Interviewer: The starting design is a nanobody against Immunity protein 50 from Clostridia, with residues numbered sequentially along each chain.

The target sequence is: MWYDGIDRNTFIKQIYTKVPELLNVRIDAISLKRDGTEVSVVFDMPVYPDNPPEKWNGNNTVSIEISFFVISEFKLEMKDRYMYGNIDIFSHESKIKIVVDGSILCSFVAEAAVIQRMSAYIDTEI

The starting nanobody is: EVQLVESGGGVVQPGGSLRLSCVASRINSRLIVMAWYRQTPGNQRDWLATIRIDGYARYADSVKGRFTVSRDNAKNTVYLQMNSLRPEDTALYYCRDLLWFYWGQGTLVTVSS

Modelled complex:
């Protein structure tokens, strides 16, 4: 699963019976920070949780932020100002590989990752 | 430098099958994350499937159940098995290395009677 190598992944496993694949998701931000040693990716989950916490009642969309650390081999190519795509996150050779493929192309390697936050909101355009 | 070479395209009748191959010819023997796309004239390239080095695959809804991506790591090759082909599958098919952003030159598939 894409979240297996990401720290603080217990909550996402509790709110979904089956955590969805990240196919054609809306990407809100990709941020390169601290001289390129940290990347933050913010996107909307493609499916609303089937077991959400009560504080999320009345919402229809979940935003998630994942921080990646000790970055190398960062590449980004933008073809459109609307950011969407497939997100693939997996471990290989004791590193985390991240690939975004859609209206933007992004790839990088990280040594660590953490789910920084998950929050719910109402998206009136779905 | 890395070169990706697609092959296996051709003319096939509706309902038929084709198997496409994508071989990395020189530098990159690992093909860590590979994808297949197709393109019709005047349109952008459509993503079809992605496969990781461990064999984990994901598919676009438009081809799920008809197309299967696979790999042979010993041969440094990725395959696209296309079954139950339809006229709308007629396109130029490309493979791509998603880690390094390399494209192949494409192989033409024509589905017509």
């Amino acid at each position: 699963m894409w979240y297996d190598g990401i720290d603080r992944n217990t909550f996402i496993k509790q709110i979904y019976t089956k955590v969805p694949e990240l196919l054609n998701v809306r990407i809100d931000a990709i941020s390169l920070k601290r001289d390129g040693t940290e990347v933050s990716v913010v996107f909307d989950m493609p499916v609303y949780p089937d077991n959400p916490p009560e504080k999320w009642n009345g919402n229809n969309t979940v935003s998630i932020e994942i921080s990646f650390f000790v970055i190398s081999e960062f590449k980004l190519e933008m073809k459109d100002r609307y950011m969407y795509g497939n997100i693939d996150i997996f471990s290989h050779e004791s590193k985390i590989k991240i690939v975004v493929d859609g209206s933007i192309l992004c790839s990088f390697v990280a040594e660590a990752a953490v789910i920084q936050r998950m929050s719910a909101y109402i998206d009136t355009e779905i | 430098e890395v070169q990706l070479v697609e092959s296996g395209g051709g003319v096939v009748q509706p309902g038929g099958s084709l198997r496409l191959s994508c071989v990395a010819s020189r530098i990159n023997s690992r093909l860590i994350v590979m994808a297949w796309y197709r393109q019709t004239p005047g349109n952008q390239r459509d993503w079809l499937a992605t496969i990781r080095i461990d064999g984990y695959a994901r598919y676009a809804d438009s081809v799920k159940g008809r197309f299967t991506v696979s790999r042979d790591n010993a041969k440094n090759t990725v395959y696209l098995q296309m079954n139950s082909l339809r006229p709308e599958d007629t396109a130029l098919y490309y493979c791509r290395d998603l880690l390094w952003f390399y494209w192949g030159q494409g192989t033409l598939v024509t589905v017509s009677s």

How does it sit?

Designer: It lies across the target's strands. The binder's CDR1 and CDR2 gather around target Phe90 and nearby charged residues, while CDR3 covers target Lys75, Val99, Asp101 and Leu105 through Ser107. Framework Tyr37 and Trp47 also make contact. Every structure and binding effect here is a computational judgment of the interface, not a measurement.

Interviewer: What is the expected binding outcome of R30N, in CDR1?

Designer: Predicted binding is about unchanged. The binder's Arg30 forms a salt bridge with target Glu93, while the shorter, neutral asparagine finds no lasting partner. That bridge seems to contribute little. The starting design stays.

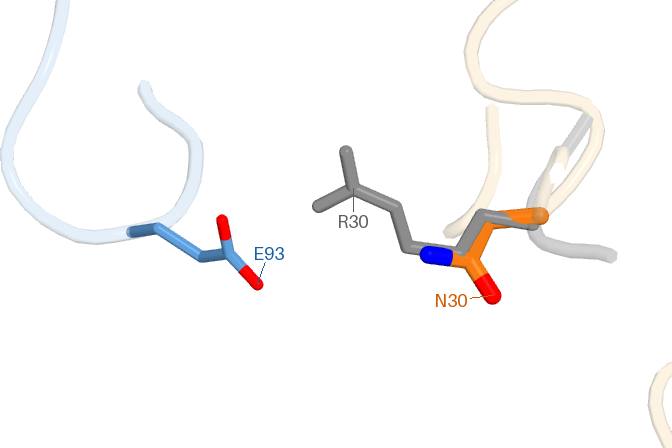
R30N beside target Glu93, with the old side chain gray, the new one orange and target residues blue. Dashes in these pictures mark polar contacts in a single prediction; the text goes by what most predictions agree on, which may be fewer bonds.

Interviewer: Briefly, what should R30K do?

Designer: It is expected to have essentially no effect. Lysine keeps the positive charge but only grazes target Glu93, again suggesting the bridge is dispensable. The change is not kept.

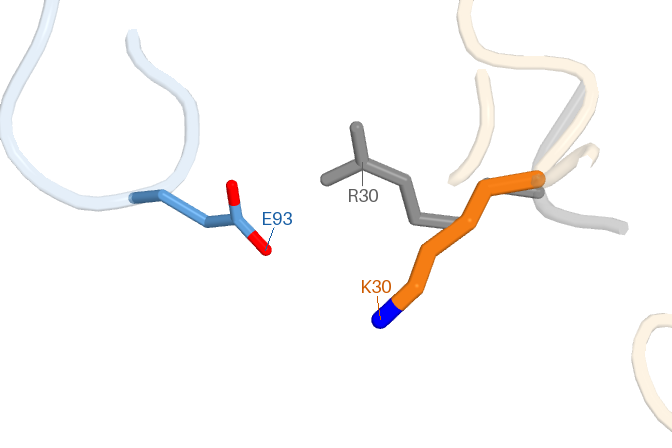
R30K with target Glu93.

Interviewer: Is L98Y, in CDR3, predicted to improve on the best design so far?

Designer: No, it is a large predicted step backward. The binder's Leu98 rests against target Val99 and Asp101. With tyrosine there is no reliable placement of the nanobody, perhaps because the ring needs more room than this spot offers.

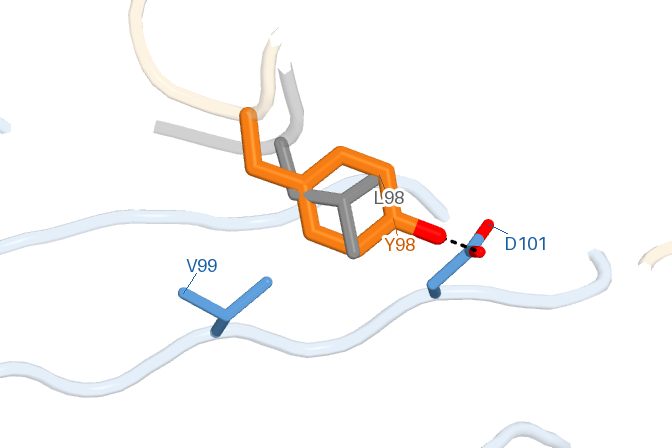
L98Y with target Val99 and Asp101.

Interviewer: Is binding lost with F101L, also in CDR3?

Designer: Yes, predicted binding declines. The binder's Phe101 lies against target Lys75, Leu105, Cys106 and Ser107, and the leucine variant has no dependable pose. Leucine is still hydrophobic, so the ring's broad, flat shape may be what counts.

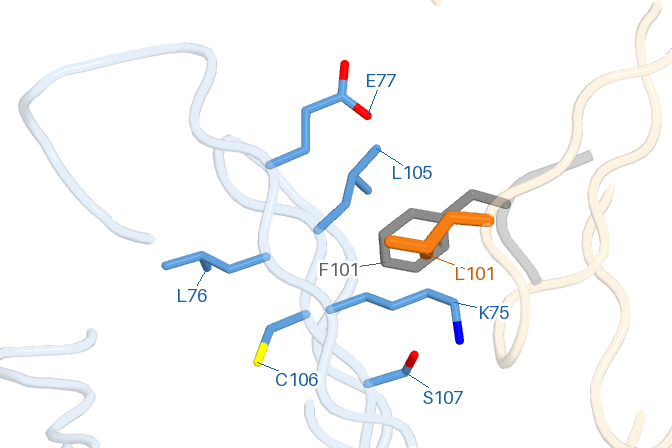
F101L with target Lys75, Leu76, Glu77, Leu105, Cys106 and Ser107.

Interviewer: Rate R30E with L99F, in CDR3, as positive, negative or null for affinity.

Designer: Strongly positive in the prediction, and this becomes the best design so far. The binder's Leu99 holds target Lys75 and Ser107 through backbone hydrogen bonds. Phe99 keeps those and adds side-chain contact with target Glu73, Ser107, Phe108 and Val109. The binder's Glu30 trades the salt bridge for a hydrogen bond to target His92, while sitting near the like-charged Glu93. The ring plausibly covers surface that leucine leaves bare, but the changes arrive together, so neither can take the credit alone.

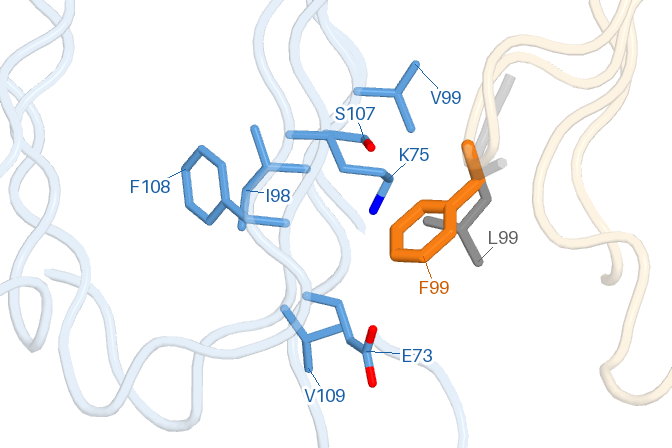
L99F with target Glu73, Lys75, Ile98, Val99, Ser107, Phe108 and Val109.

Interviewer: Is binding impaired by R52I, in CDR2?

Designer: Yes, it is predicted to suffer. The binder's Arg52 lies against target Phe90 and forms a salt bridge with Asp88. Isoleucine keeps only the Phe90 contact, and binder Arg58 loses its hydrogen bond to the backbone of target Ile87. Arginine's reach and charge both seem useful here, so it stays.

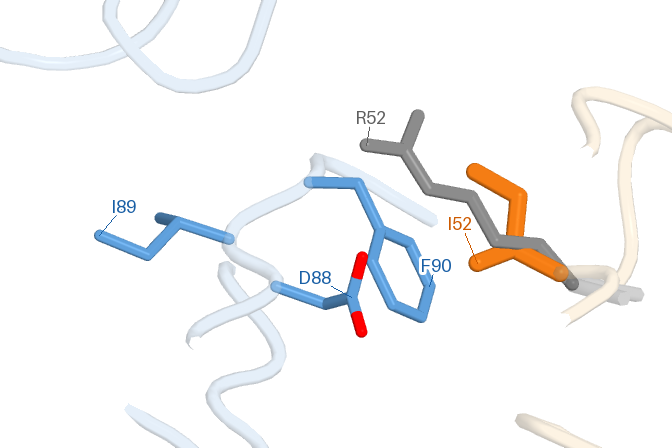
R52I with target Asp88, Ile89 and Phe90.

Interviewer: What outcome do you expect from I53Y, next door?

Designer: Binding is predicted to stay about the same. The binder's Ile53 touches target His92. Tyrosine also reaches Phe90 and hydrogen-bonds to the backbone of Ser91, but other contacts come and go, with binder Phe99 leaving target Glu73, for example. The ring appears tolerated without a net benefit and is not kept.

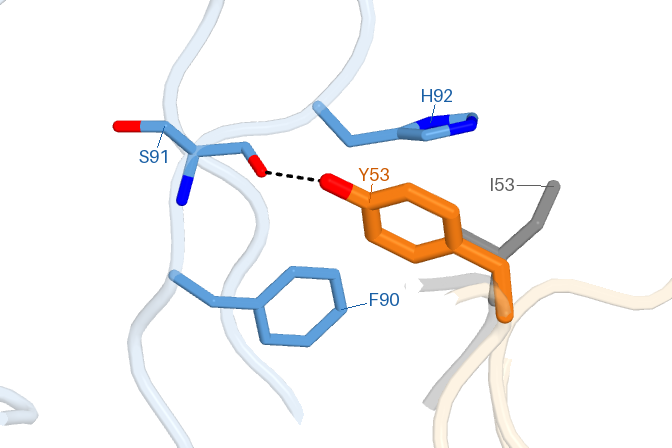
I53Y with target Phe90, Ser91 and His92.

Interviewer: In short, what is the expected effect of R52V?

Designer: It is expected to diminish binding. Like isoleucine, valine touches target Phe90 but gives up the salt bridge to Asp88. A short hydrophobic side chain apparently does only part of arginine's job.

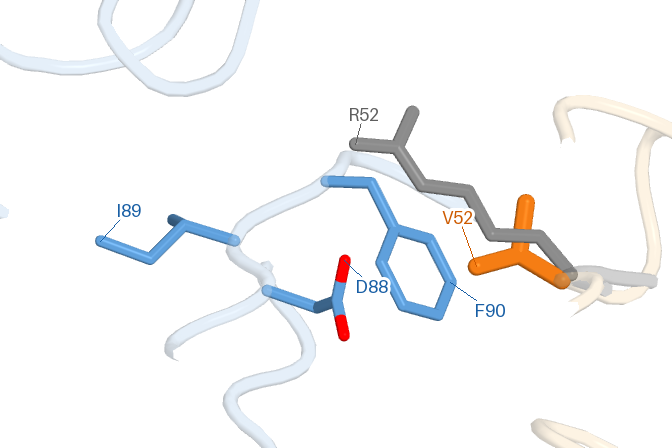
R52V with target Asp88, Ile89 and Phe90.

Interviewer: Does R52G with I53L improve on the best design so far?

Designer: No, it is predicted to be far worse, with no trustworthy pose. Glycine removes the side chain that meets target Asp88 and Phe90, and leucine reshapes the one beside His92. Losing arginine would fit the other results at binder position 52, but the two effects cannot be separated.

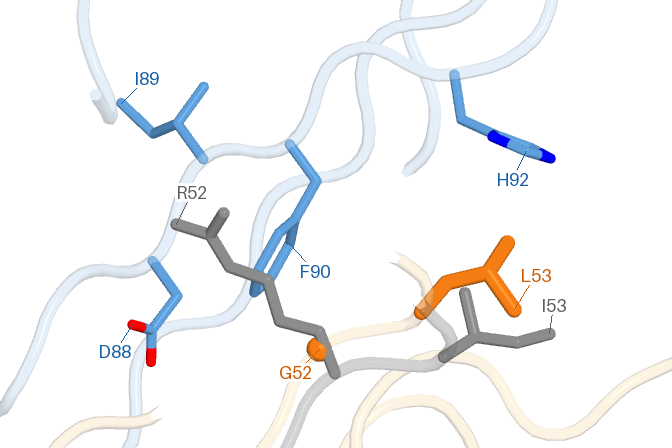
R52G and I53L with target Asp88, Ile89, Phe90 and His92.

Interviewer: Is binding lost with L98F?

Designer: Yes, predicted binding drops sharply, and the pose becomes uncertain. Phenylalanine lacks tyrosine's hydroxyl yet fares similarly, which points to ring bulk as the trouble beside target Val99 and Asp101.

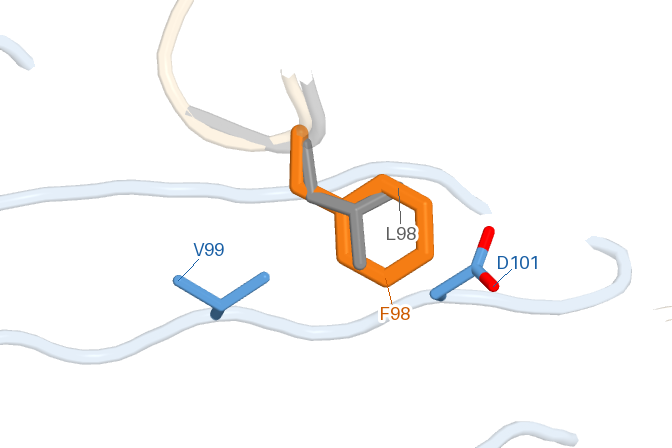
L98F with target Val99 and Asp101.

Interviewer: How would you rate F101R for affinity?

Designer: It is predicted to be strongly negative. In the best design so far, binder Phe101 spans target Lys75, Leu76, Glu77, Leu105 and Cys106. The variant is modelled in a different pose, where arginine forms a salt bridge with target Glu38 and a hydrogen bond to Ser67. A flexible, charged group seems a poor substitute for the ring at the original site.

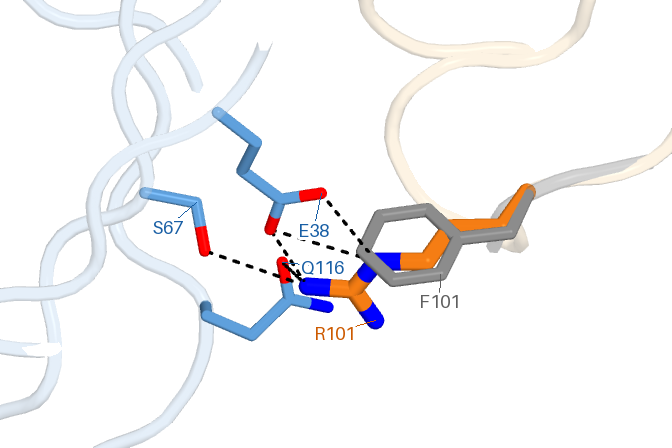
F101R, with the old binder overlaid on this variant's pose, and target Glu38, Ser67 and Gln116.

Interviewer: Is binding impaired by I53G together with L98Y?

Designer: Yes, severely, according to the prediction. Glycine removes the side chain that touches target His92, tyrosine replaces the leucine by Val99 and Asp101, and no convincing pose emerges. L98Y is already very damaging alone in the starting design, so this says little about I53G.

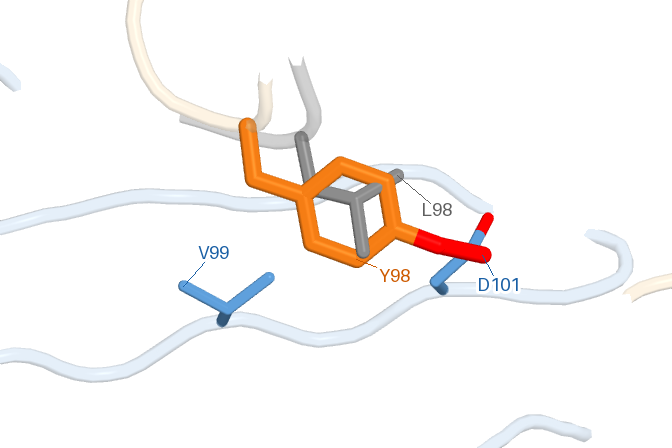
L98Y with target Val99 and Asp101.

Interviewer: What is the expected outcome of L98A?

Designer: Binding is predicted to improve, and this variant becomes the best design so far. Alanine gives up target Val99 but still touches Asp101. Meanwhile binder Arg96 comes against target Asp101 and is no longer near the like-charged Lys79, and binder Trp47 and Ile53 gain contact with target Leu23 and Phe90 respectively. A small side chain may let the surfaces settle together, which would also explain why rings fare badly here.

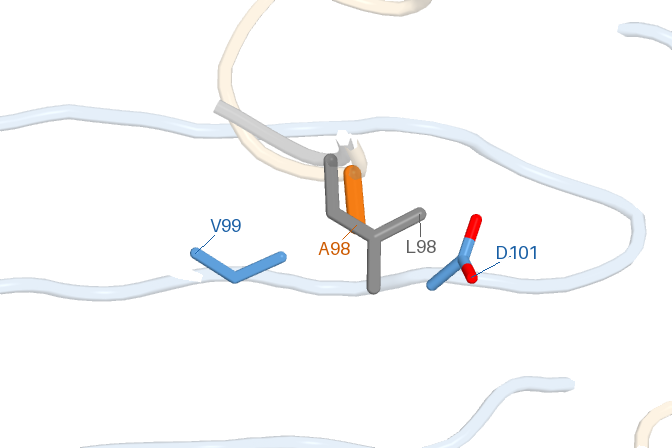
L98A with target Val99 and Asp101.

Interviewer: And the short answer on V33G, in CDR1?

Designer: It is expected to weaken binding greatly. The binder's Val33 nestles against target Phe90 and Val99, whereas glycine makes no stable contact, and several neighboring contacts shift. The change probably leaves a gap over this hydrophobic patch and may loosen the loop. Valine stays.

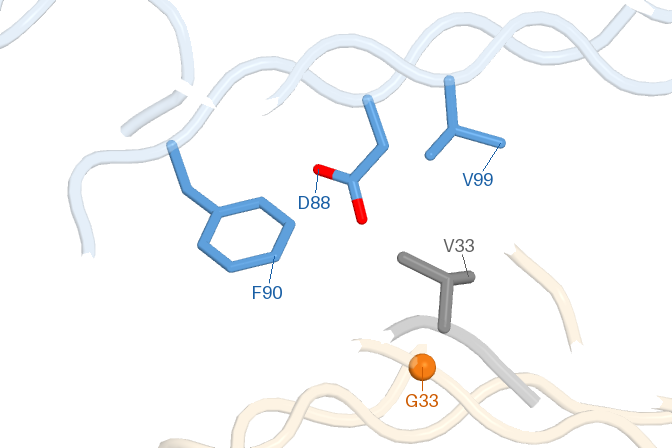
V33G with target Asp88, Phe90 and Val99.

Interviewer: Is R96H, in CDR3, predicted to be an improvement?

Designer: Yes, a predicted improvement, and it is now the best design so far. The binder's Arg96 touches target Leu105 and forms a salt bridge with Asp101. Histidine instead hydrogen-bonds to Asp101, and binder Tyr37 gains packing against that same aspartate. A compact polar residue may fit better, though the contacts don't fully explain the gain, since binder Phe99 also loses touch with target Val99 and Phe108.

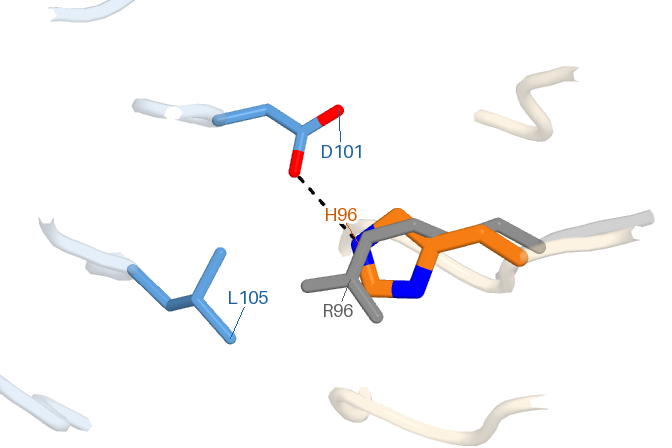
R96H with target Asp101 and Leu105.

Interviewer: Is binding lost when I53Y is paired with W100R, in CDR3?

Designer: Yes, it declines in the prediction. Tyrosine keeps isoleucine's contacts with target Phe90 and His92, adding hydrogen bonds to His92 and the Ser91 backbone. The binder's Trp100 leans on target Lys75, but arginine finds no steady partner, perhaps repelled by the lysine. Since I53Y alone is about neutral in an earlier design, W100R is the likelier cause. Neither is kept.

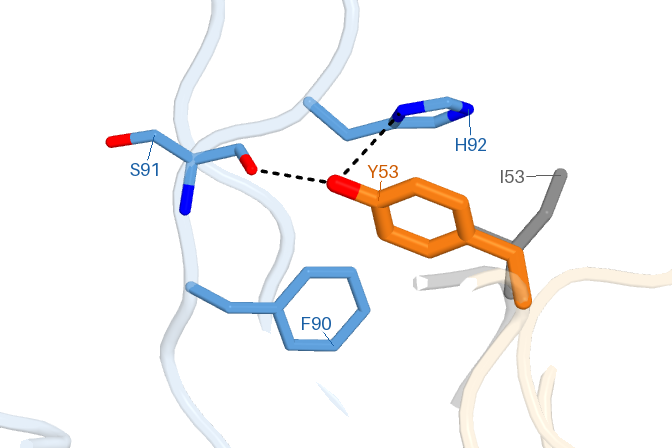
I53Y with target Phe90, Ser91 and His92.

Interviewer: Is F101Y positive, negative or null for affinity?

Designer: Negative, as predicted here. Tyrosine retains most of phenylalanine's packing, though not with target Leu76, and hydrogen-bonds to Ser107 and the backbone of Lys75, Leu105, Cys106 and Ser107. Binder Phe99 shifts from target Val109 toward Val99 and Phe108. The contacts don't clearly explain the decline, although burying a hydroxyl may cost more than its bonds repay.

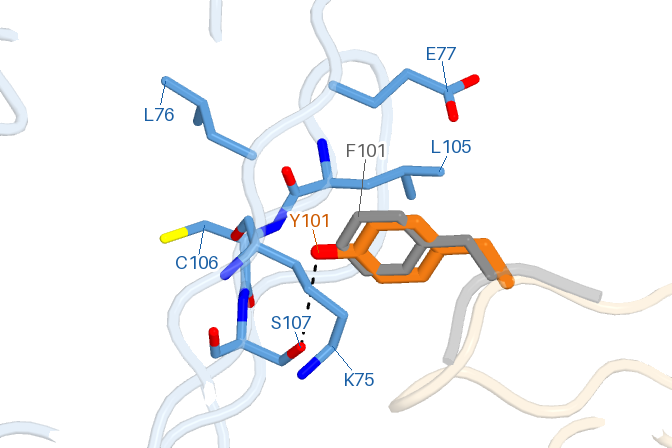
F101Y with target Lys75, Leu76, Glu77, Leu105, Cys106 and Ser107.

Interviewer: Which design is best overall?

Designer: The one carrying R30E, R96H, L98A and L99F. It is predicted to bind far better than the starting design, with a confidently modelled interface.

Its sequence is: EVQLVESGGGVVQPGGSLRLSCVASRINSELIVMAWYRQTPGNQRDWLATIRIDGYARYADSVKGRFTVSRDNAKNTVYLQMNSLRPEDTALYYCHDAFWFYWGQGTLVTVSS

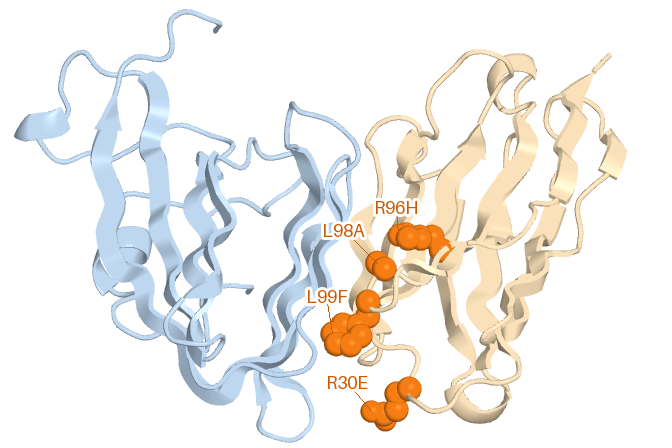
The whole final complex, with the target pale blue, the binder pale orange and side chains that differ from the start as orange spheres.

Interviewer: What does this target want from a binder?

Designer: The predictions favor aromatic cover over the target's strands around Lys75 and Leu105 through Val109. That means phenylalanine at binder position 101, ahead of leucine, arginine or tyrosine, and probably Phe99 and Trp100, though changes at those two appear only in pairs. Near target Asp101 they favor compact residues: alanine at binder position 98, and histidine at 96 hydrogen-bonding alongside Tyr37.

Target Phe90 is best met by binder Val33 and Arg52. Arginine outperforms the shorter replacements tried, although in the final model it is binder Arg58 that forms the salt bridges with target Asp88 and Glu21. Binder positions 30 and 53 look more forgiving.

The predictions argue against rings at binder position 98, glycine at 33, shortening Arg52, and trading the aromatic contacts of CDR3 for positive charge. On this surface they appear to reward a close fit more than extra hydrogen bonds.